# Side-chain replacements in a minibinder against a bacterial metallophosphoesterase

Target metallophosphoesterase: MRYVIIADIHANLPALQAVLEDTKAQRCTHIACLGDVVGYYFHPKECVDIIRKMGIPCLKGNHDEYCSSNGPLDGFATRAAGYVQWTRDQLTEEDKAWLRGLPYFMTLTGFTIVHATLNRPERWCYVFDKLAAAEHFEHQTTPVCFFGHTHVPMAFVRDSMVRGGTYSNLRVKAGRKYLVNVGSVGQPRDNNPKASYAVYDLGAATIELRRVDYPKPDPGGPGGTNVPVPVQGPPGGPPPFLSRAKDIE

Starting binder, 66 residues: DLEEDLRAWVKNDLPKDELENLKRAVRRLKASGDGSSSSSLEENLRSQGFDSPVAEFFKTLIKILT

Modelled complex:
């Protein structure tokens, strides 16, 4: 069983499509999504349609919660409120009902998935350090748990103590607990613009981090080198991190 | 370029409750580094096994939010 773990798609359709294409080459048997299917970027309806049609395990992220609600946005900065309201306007009530119904965490075959942390998962707290990871491990009952939310791929390992660090490949050893961030499909924050996802091979007891190029918008380069430009985006200007895409020259 | 994106994100793209969660997490990370200088913090992040891009993300967030 080779499980693909994706997170933090954020309505980045080109990135989602590139990741799904790469997963075919990886002989993967299953896919799970840690949430934040929507938020920030330009194709929320299309990303919801793809993930929902696949019928895979999918969790609720904070942007899925914000964008499926009709609640007030007065707690948001102006640009954030604009992105959320525009995204709400792009989604049908059926889409929103599906997002609202997503669970905060799930136990799958031999591992757990969560968007942010198992320590009060509805509060969207960030796990950046070993102390936050230790608080999470008090709630983790499986040897392996995957999380997202930070958009930065890193791992924490507990045996007698908690250690953390960046990874490309991990071996899952008996008697240890692992908390593994898969990074972001749509909005990487680790100064690497490639889409991020992980492959868990349960038979081999290995976790691999993958980074995938995808076509990003170009502000009008000549000669047809542009990938499809985003549809008209939310008010308040382009979302952050999009300008970090490699230029095609 | 990373700093510009992170400043825009922090300033414009987070609800108040998430910004407070982020600030709390960043202050905790800085305190575990036990350094008032970026040199000391970078050594701590590197000793934890973080590669340069991840270390740069954390250093930049600490700079912005503390």
């Amino acid at each position: 069983m080779r499980y693909v773990i994706i997170a933090d798609i954020h309505a980045n359709l080109p990135a989602l499509q590139a990741v799904l294409e790469d997963t075919k080459a990886q002989r993967c048997t299953h896919i799970a999504c840690l949430g934040d299917v929507v938020g920030y970027y330009f194709h929320p309806k299309e990303c919801v349609d793809i993930i929902r049609k696949m019928g895979i395990p999918c969790l609720k992220g904070n942007h899925d919660e914000y964008c499926s609600s009709n609640g007030p946005l007065d707690g948001f900065a102006t640009r954030a409120a604009g992105y959320v309201q525009w995204t709400r306007d792009q989604l049908t009530e059926e889409d929103k009902a599906w997002l609202r119904g997503l669970p905060y965490f799930m136990t799958l075959t031999g591992f757990t998935i969560v968007h942010a942390t198992l320590n009060r998962p509805e509060r969207w707290c960030y796990v950046f350090d070993k102390l936050a990871a230790a608080e999470h491990f008090e709630h983790q009952t499986t040897p392996v748990c995957f999380f997202g939310h930070t958009h930065v791929p890193m791992a924490f390992v507990r045996d007698s103590m908690v250690r953390g660090g960046t990874y490309s490949n991990l071996r899952v050893k008996a008697g240890r607990k692992y908390l593994v961030n898969v990074g972001s499909v749509g909005q990487p924050r680790d100064n690497n613009p490639k889409a991020s996802y992980a492959v868990y091979d349960l038979g081999a007891a290995t976790i691999e981090l993958r980074r995938v190029d995808y076509p990003k918008p170009d502000p009008g380069g000549p000669g047809g080198t542009n990938v499809p430009v985003p549809v008209q985006g939310p008010p308040g200007g382009p979302p952050p991190f999009l300008s970090r895409a490699k230029d095609i020259e | 370029d990373l700093e510009e994106d992170l400043r825009a994100w922090v300033k414009n793209d987070l609800p108040k409750d998430e910004l407070e969660n982020l600030k709390r997490a960043v202050r905790r990370l800085k305190a575990s580094g036990d350094g008032s200088s970026s040199s000391s913090l970078e050594e701590n992040l590197r000793s934890q096994g973080f590669d340069s891009p991840v270390a740069e993300f954390f250093k930049t967030l600490i700079k912005i939010l503390t």

Binder helix 1 and the following loop lie against target Y40, R79 and F241. Helices 2 and 4 surround target F128, and the loop before helix 4 runs along target G165 and T166. All structures are modeled, and their effects on binding are estimates that no experiment has tested. Each mutant is compared with the incumbent, the best design so far, and every replacement is in the binder.

## 1. L2Y

L2, in helix 1, rests against target N191. Introducing L2Y is predicted to leave binding essentially intact. The tyrosine keeps that contact and hydrogen-bonds to the target R189 backbone, without evident benefit. The starting design remains the incumbent.

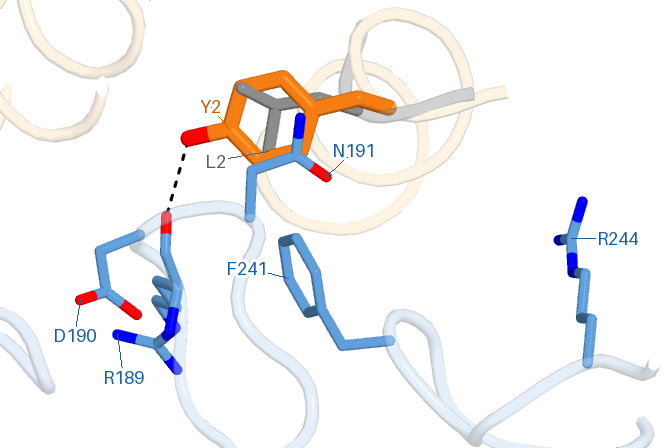
L2Y, with the old side chain gray, the new one orange and target residues, including R189 and N191, blue. In every panel, a dashed line is a polar contact in that particular model; the text counts only contacts that most of the models share.

## 2. N12R/N21L/F58D

N12 (helix 1) touches target R79 and A80, N21 (helix 2) hydrogen-bonds to the target R123 backbone, and F58 (helix 4) contacts target F128 and M154. Relative to the incumbent, this mutant reduces predicted binding. The arginine brings a like charge near R79, the leucine loses the hydrogen bond, and the aspartate hardly reaches the hydrophobic pair. Any of these could contribute.

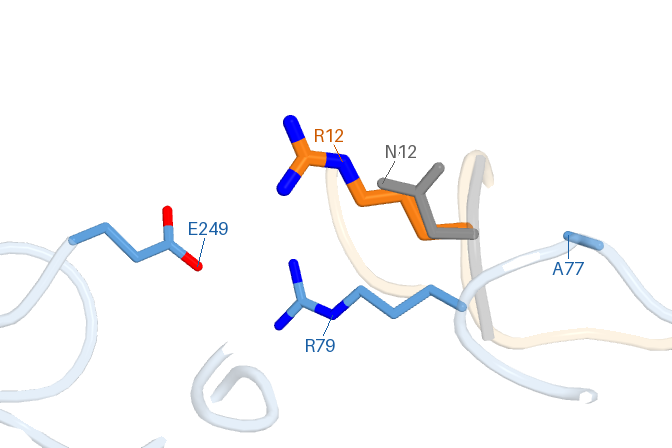
N12R beside target A77, R79 and E249.

## 3. L2E/D51K/V54I

L2 touches target N191. In the loop before helix 4, D51 and V54 contact target T166, and V54 also meets target V152. Modeled affinity weakens greatly. The glutamate retains N191, but the lysine reaches target Y167 and S168 while the isoleucine moves to target M154, F156 and G164. The loop appears to shift, though no single replacement can be blamed.

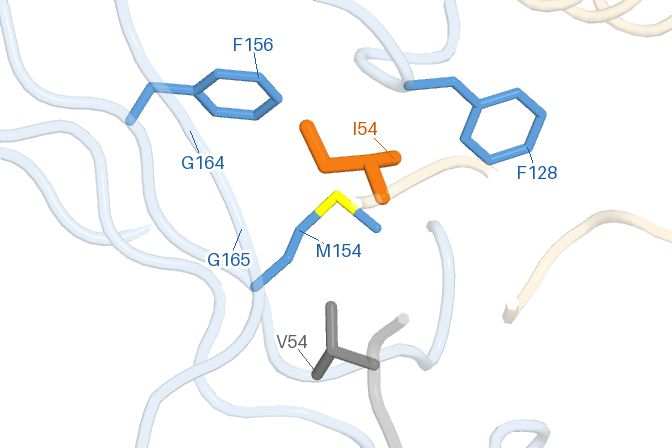
V54I near target M154, F156 and G164, with the old binder laid onto the new pose.

## 4. L14Y

L14, in the loop after helix 1, only grazes target Y40, A77, A80 and Y126. The likely result is much worse binding. The tyrosine hydrogen-bonds to Y126 and, through its backbone, to A77, but helix 1 loses contacts with target N191, F241 and Y40. The larger ring may push that helix out of place.

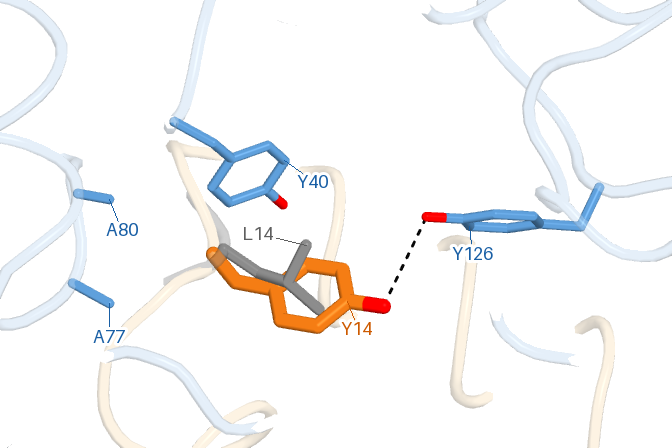
L14Y among target Y40, A77, A80 and Y126.

## 5. D1S/D5R/F58M

The terminal D1 skims target R244, D5 (helix 1) hydrogen-bonds to the target F241 backbone, and F58 lies against target F128 and M154. Introducing these replacements is expected to lower binding. The serine has no stable partner, the arginine bonds to target N191 instead, and the methionine keeps both neighbors. Binder L2 and V26 lose their packing, which may account for the decline.

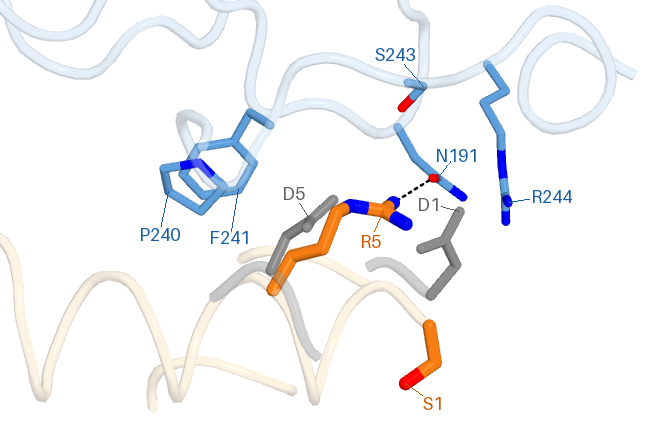
D5R and D1S near target N191, F241 and R244.

## 6. K11M/E18D/V54I

K11 (helix 1) scarcely reaches target A77, E18 (helix 2) hydrogen-bonds to target N62, Y66 and Y126, and V54 meets target V152 and T166. This mutant does essentially nothing to predicted binding. The methionine finds no steady contact, the shorter aspartate keeps only Y126, and the isoleucine touches target P153, M154 and T166. The full glutamate network thus seems dispensable in this combination.

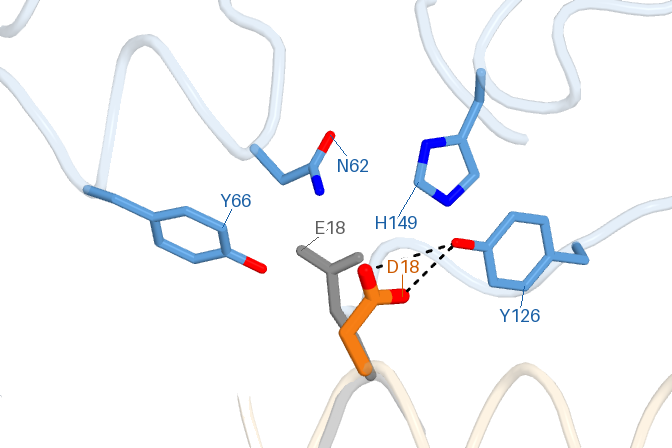
E18D with target N62, Y66 and Y126.

## 7. E18V/R28H/F50K

E18 bonds to target N62, Y66 and Y126, R28 (helix 2) forms a salt bridge with target E135, and loop residue F50 covers target M154 and G165. Computed affinity falls sharply. The binder cannot be placed reliably, so its new contacts are unknown. Removing polar partners while putting a charge on a hydrophobic patch is a plausible cause.

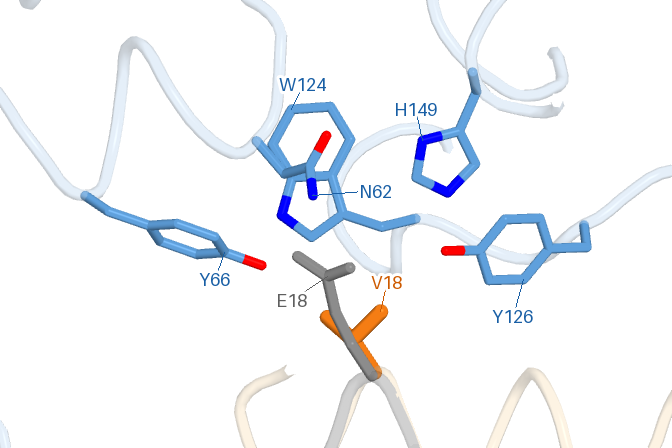
E18V with target N62, Y66, W124 and Y126.

## 8. L2Y/D51N/V54T

L2 contacts target N191, D51 contacts target T166, and V54 sits against target V152 and T166. Better binding is predicted, and this mutant becomes the incumbent. The tyrosine adds packing and a hydrogen bond at target R189, while both loop residues keep their partners. Since L2Y alone is neutral, the gain probably involves the loop replacements, although their contacts do not explain it.

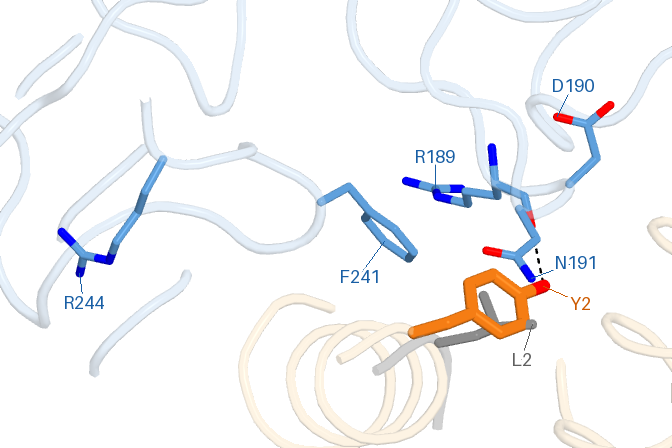
L2Y beside target R189, D190 and N191.

## 9. N51S

The newly adopted N51 leans on target T166 and hydrogen-bonds to it through the binder backbone. Introducing N51S is predicted to lower binding. Serine still forms a hydrogen bond with T166 but no longer packs against it, suggesting that it is too small here.

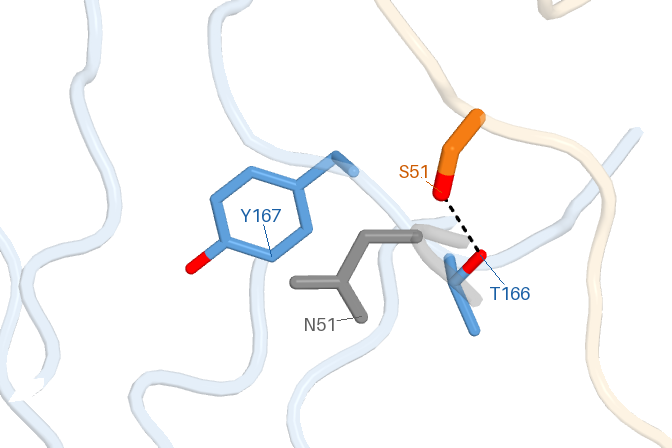
N51S near target T166 and Y167, with the old binder laid onto the new pose.

## 10. W9D/L14N/F57E

W9 (helix 1) hydrogen-bonds to target Y40 and lies on target R189. L14 brushes target A77, A80 and Y126, and F57 (helix 4) contacts target F128, V152 and R189. Relative to the incumbent, predicted binding is greatly reduced, and no dependable arrangement of the complex emerges. Exchanging two aromatic rings for acids probably removes important buried surface, though the individual effects are unresolved.

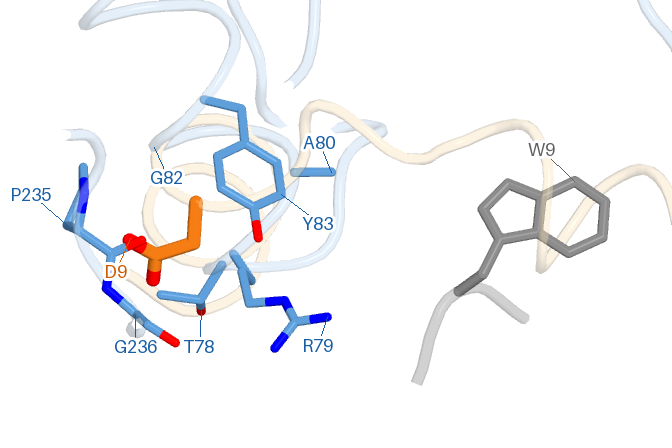
W9D, laid onto the earlier design's pose, near target R79, A80 and Y83.

## 11. L14I

L14 makes only glancing contact with target A77, A80 and Y126. L14I weakens modeled affinity. Isoleucine also touches the target only lightly, so the contacts offer no explanation. Branching next to the backbone may suit this loop poorly.

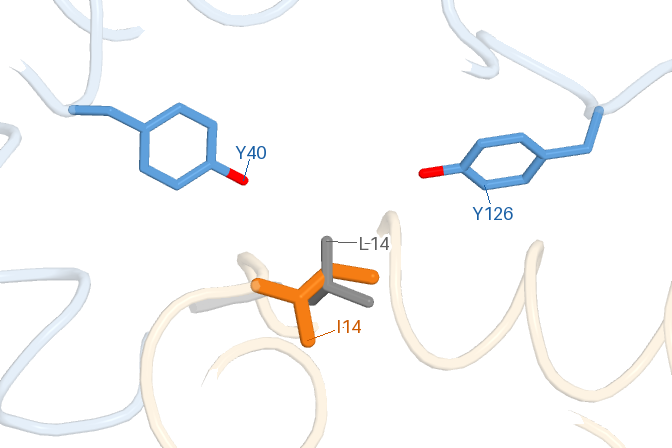
L14I with target Y40 and Y126.

## 12. A8Y/D13Q/F50L

A8 (helix 1) hardly meets target R79 and P240, loop residue D13 forms a salt bridge with that arginine, and F50 covers target M154 and G165. Little change in binding is expected. The tyrosine hydrogen-bonds to target R79 and the G236 backbone, the glutamine trades the salt bridge for a bond to target Y83, and the leucine loses M154. Gains and losses may cancel.

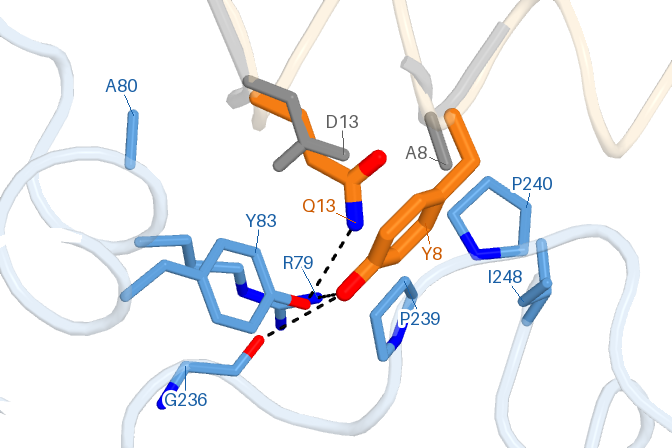
D13Q and A8Y near target R79, Y83, G236 and P240.

## 13. P15S

P15, just before helix 2, sits against target Y66 and F76. Introducing P15S is predicted to raise binding, and the replacement is carried forward. Serine keeps only F76, but binder L14 and N21 gain hydrogen bonds to the backbones of target A77 and W124, respectively. Removing the rigid proline ring may let these neighbors settle closer.

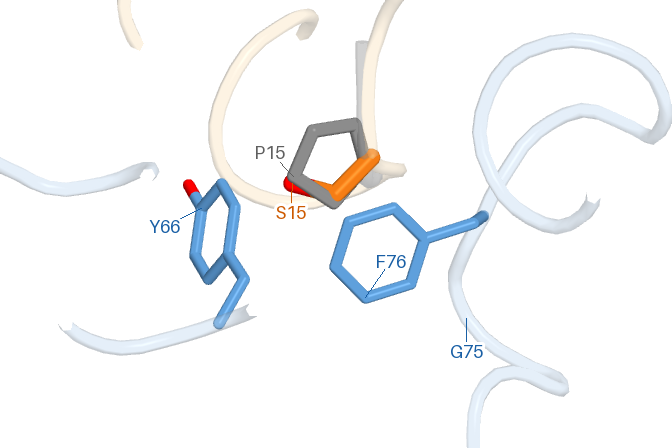
P15S beside target Y66, G75 and F76.

## 14. D5E/N12E/Q48E

In the incumbent, D5 touches target P240 and F241 and pairs with target R244. N12 contacts target R79 and A80, while Q48 (helix 3) skims target G164 and G165. This mutant improves predicted binding and becomes the incumbent.

Binder E48 forms salt bridges with target R163 and R176, E12 keeps the earlier contacts, and E5 retains only F241. Binder F50 spreads onto target A155, V157 and G164, although binder T54 loses its packing. The new charge pairing is a plausible source of the gain, but no mutant isolates it.

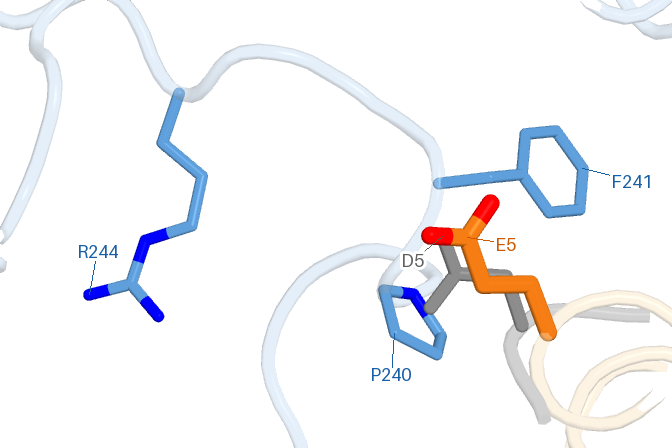
D5E with target P240, F241 and R244.

## 15. F50W

F50 now occupies a patch formed by target A155, V157, G164, G165 and L170. F50W leaves computed affinity about as it is and is not retained. Tryptophan keeps these contacts and adds target F156, suggesting that the patch accepts a larger ring without needing one.

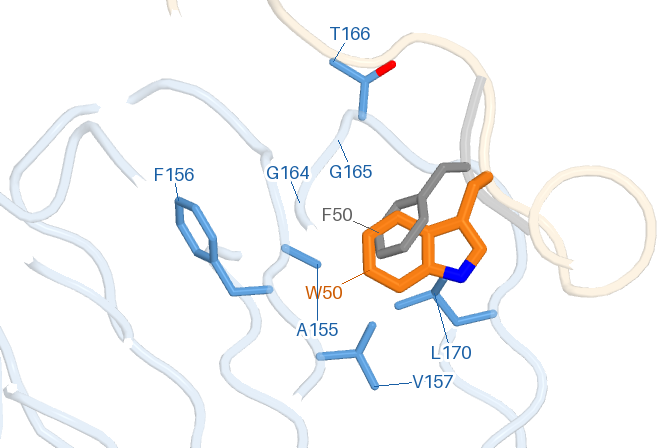
F50W against target A155, F156, V157 and L170.

## 16. R28Y/A55Q/F57I

R28 pairs with target E135, loop residue A55 grazes target V152, M154 and T166, and F57 contacts target F128, V152 and R189. The prediction is no appreciable change in binding, so the incumbent stands. The tyrosine hydrogen-bonds to E135, the glutamine lies against M154 and T166, and the isoleucine keeps only V152. Added packing may offset the lost phenylalanine contacts.

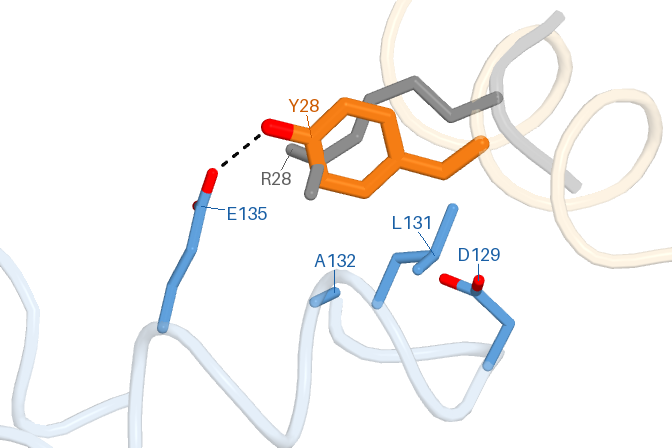
R28Y beside target L131, A132 and E135.

## 17. A25V

A25, in helix 2, sits directly against target F128. Introducing A25V is expected to lower binding. Valine still touches the ring, but binder V26 no longer does, and binder W9 and N21 lose hydrogen bonds to target Y40 and R123, respectively. The extra bulk probably disturbs a close fit.

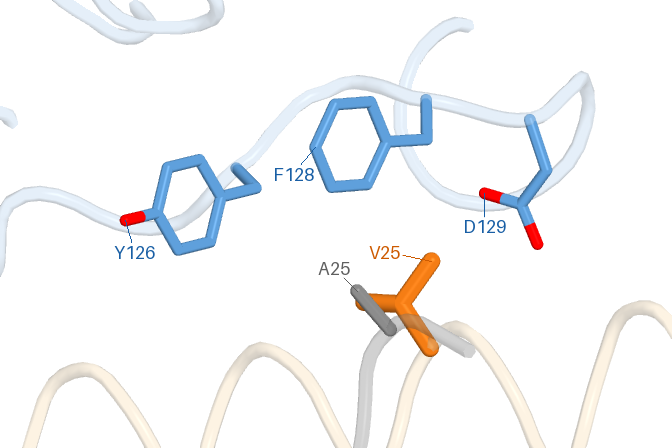
A25V near target Y126, F128 and D129.

## The final design

The best design is mutant 14, which carries L2Y/D5E/N12E/P15S/Q48E/D51N/V54T. It is predicted to bind far better than the starting design, and its interface is modeled with confidence.

Final sequence: DYEEELRAWVKEDLSKDELENLKRAVRRLKASGDGSSSSSLEENLRSEGFNSPTAEFFKTLIKILT

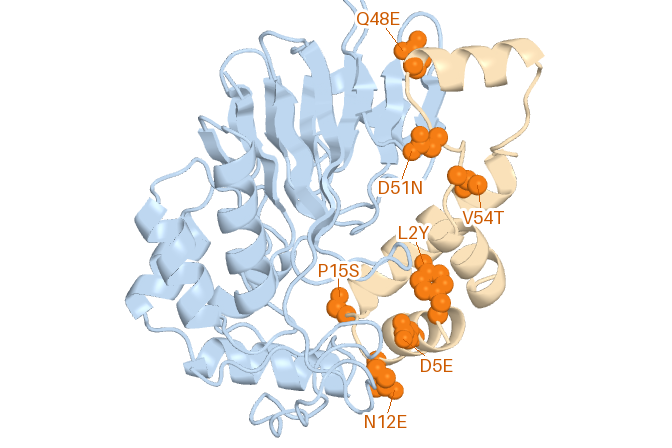
The final complex, with the target pale blue, the binder pale orange and side chains that differ from the start as orange spheres.

## What this target wants from a binder

The predictions favor a hydrophobic cluster of binder L22, A25, V26, L29, F57, F58 and L61 around target F128, with position 25 kept small. Binder W9 supplies an aromatic contact at target R189 and F241 and a hydrogen bond to target Y40. Position 50 suits a hydrophobic side chain, with phenylalanine and tryptophan performing alike and leucine tolerated in combination.

Around this core, the favored design matches charges: binder D13 with target R79, binder R28 with target E135, and binder E48 with target R163 and R176. Hydrogen-bonding substitutes at 13 and 28 are tolerated alongside other replacements. In the binder loops, the models prefer leucine at 14, serine over proline at 15, and asparagine over serine at 51.

The predictions argue against tyrosine or isoleucine at 14 and valine at 25. They also disfavor charges in place of the aromatic residues at 9, 50, 57 and 58, although that evidence comes only from combined replacements. An added contact does not by itself improve predicted binding, particularly when it displaces existing ones.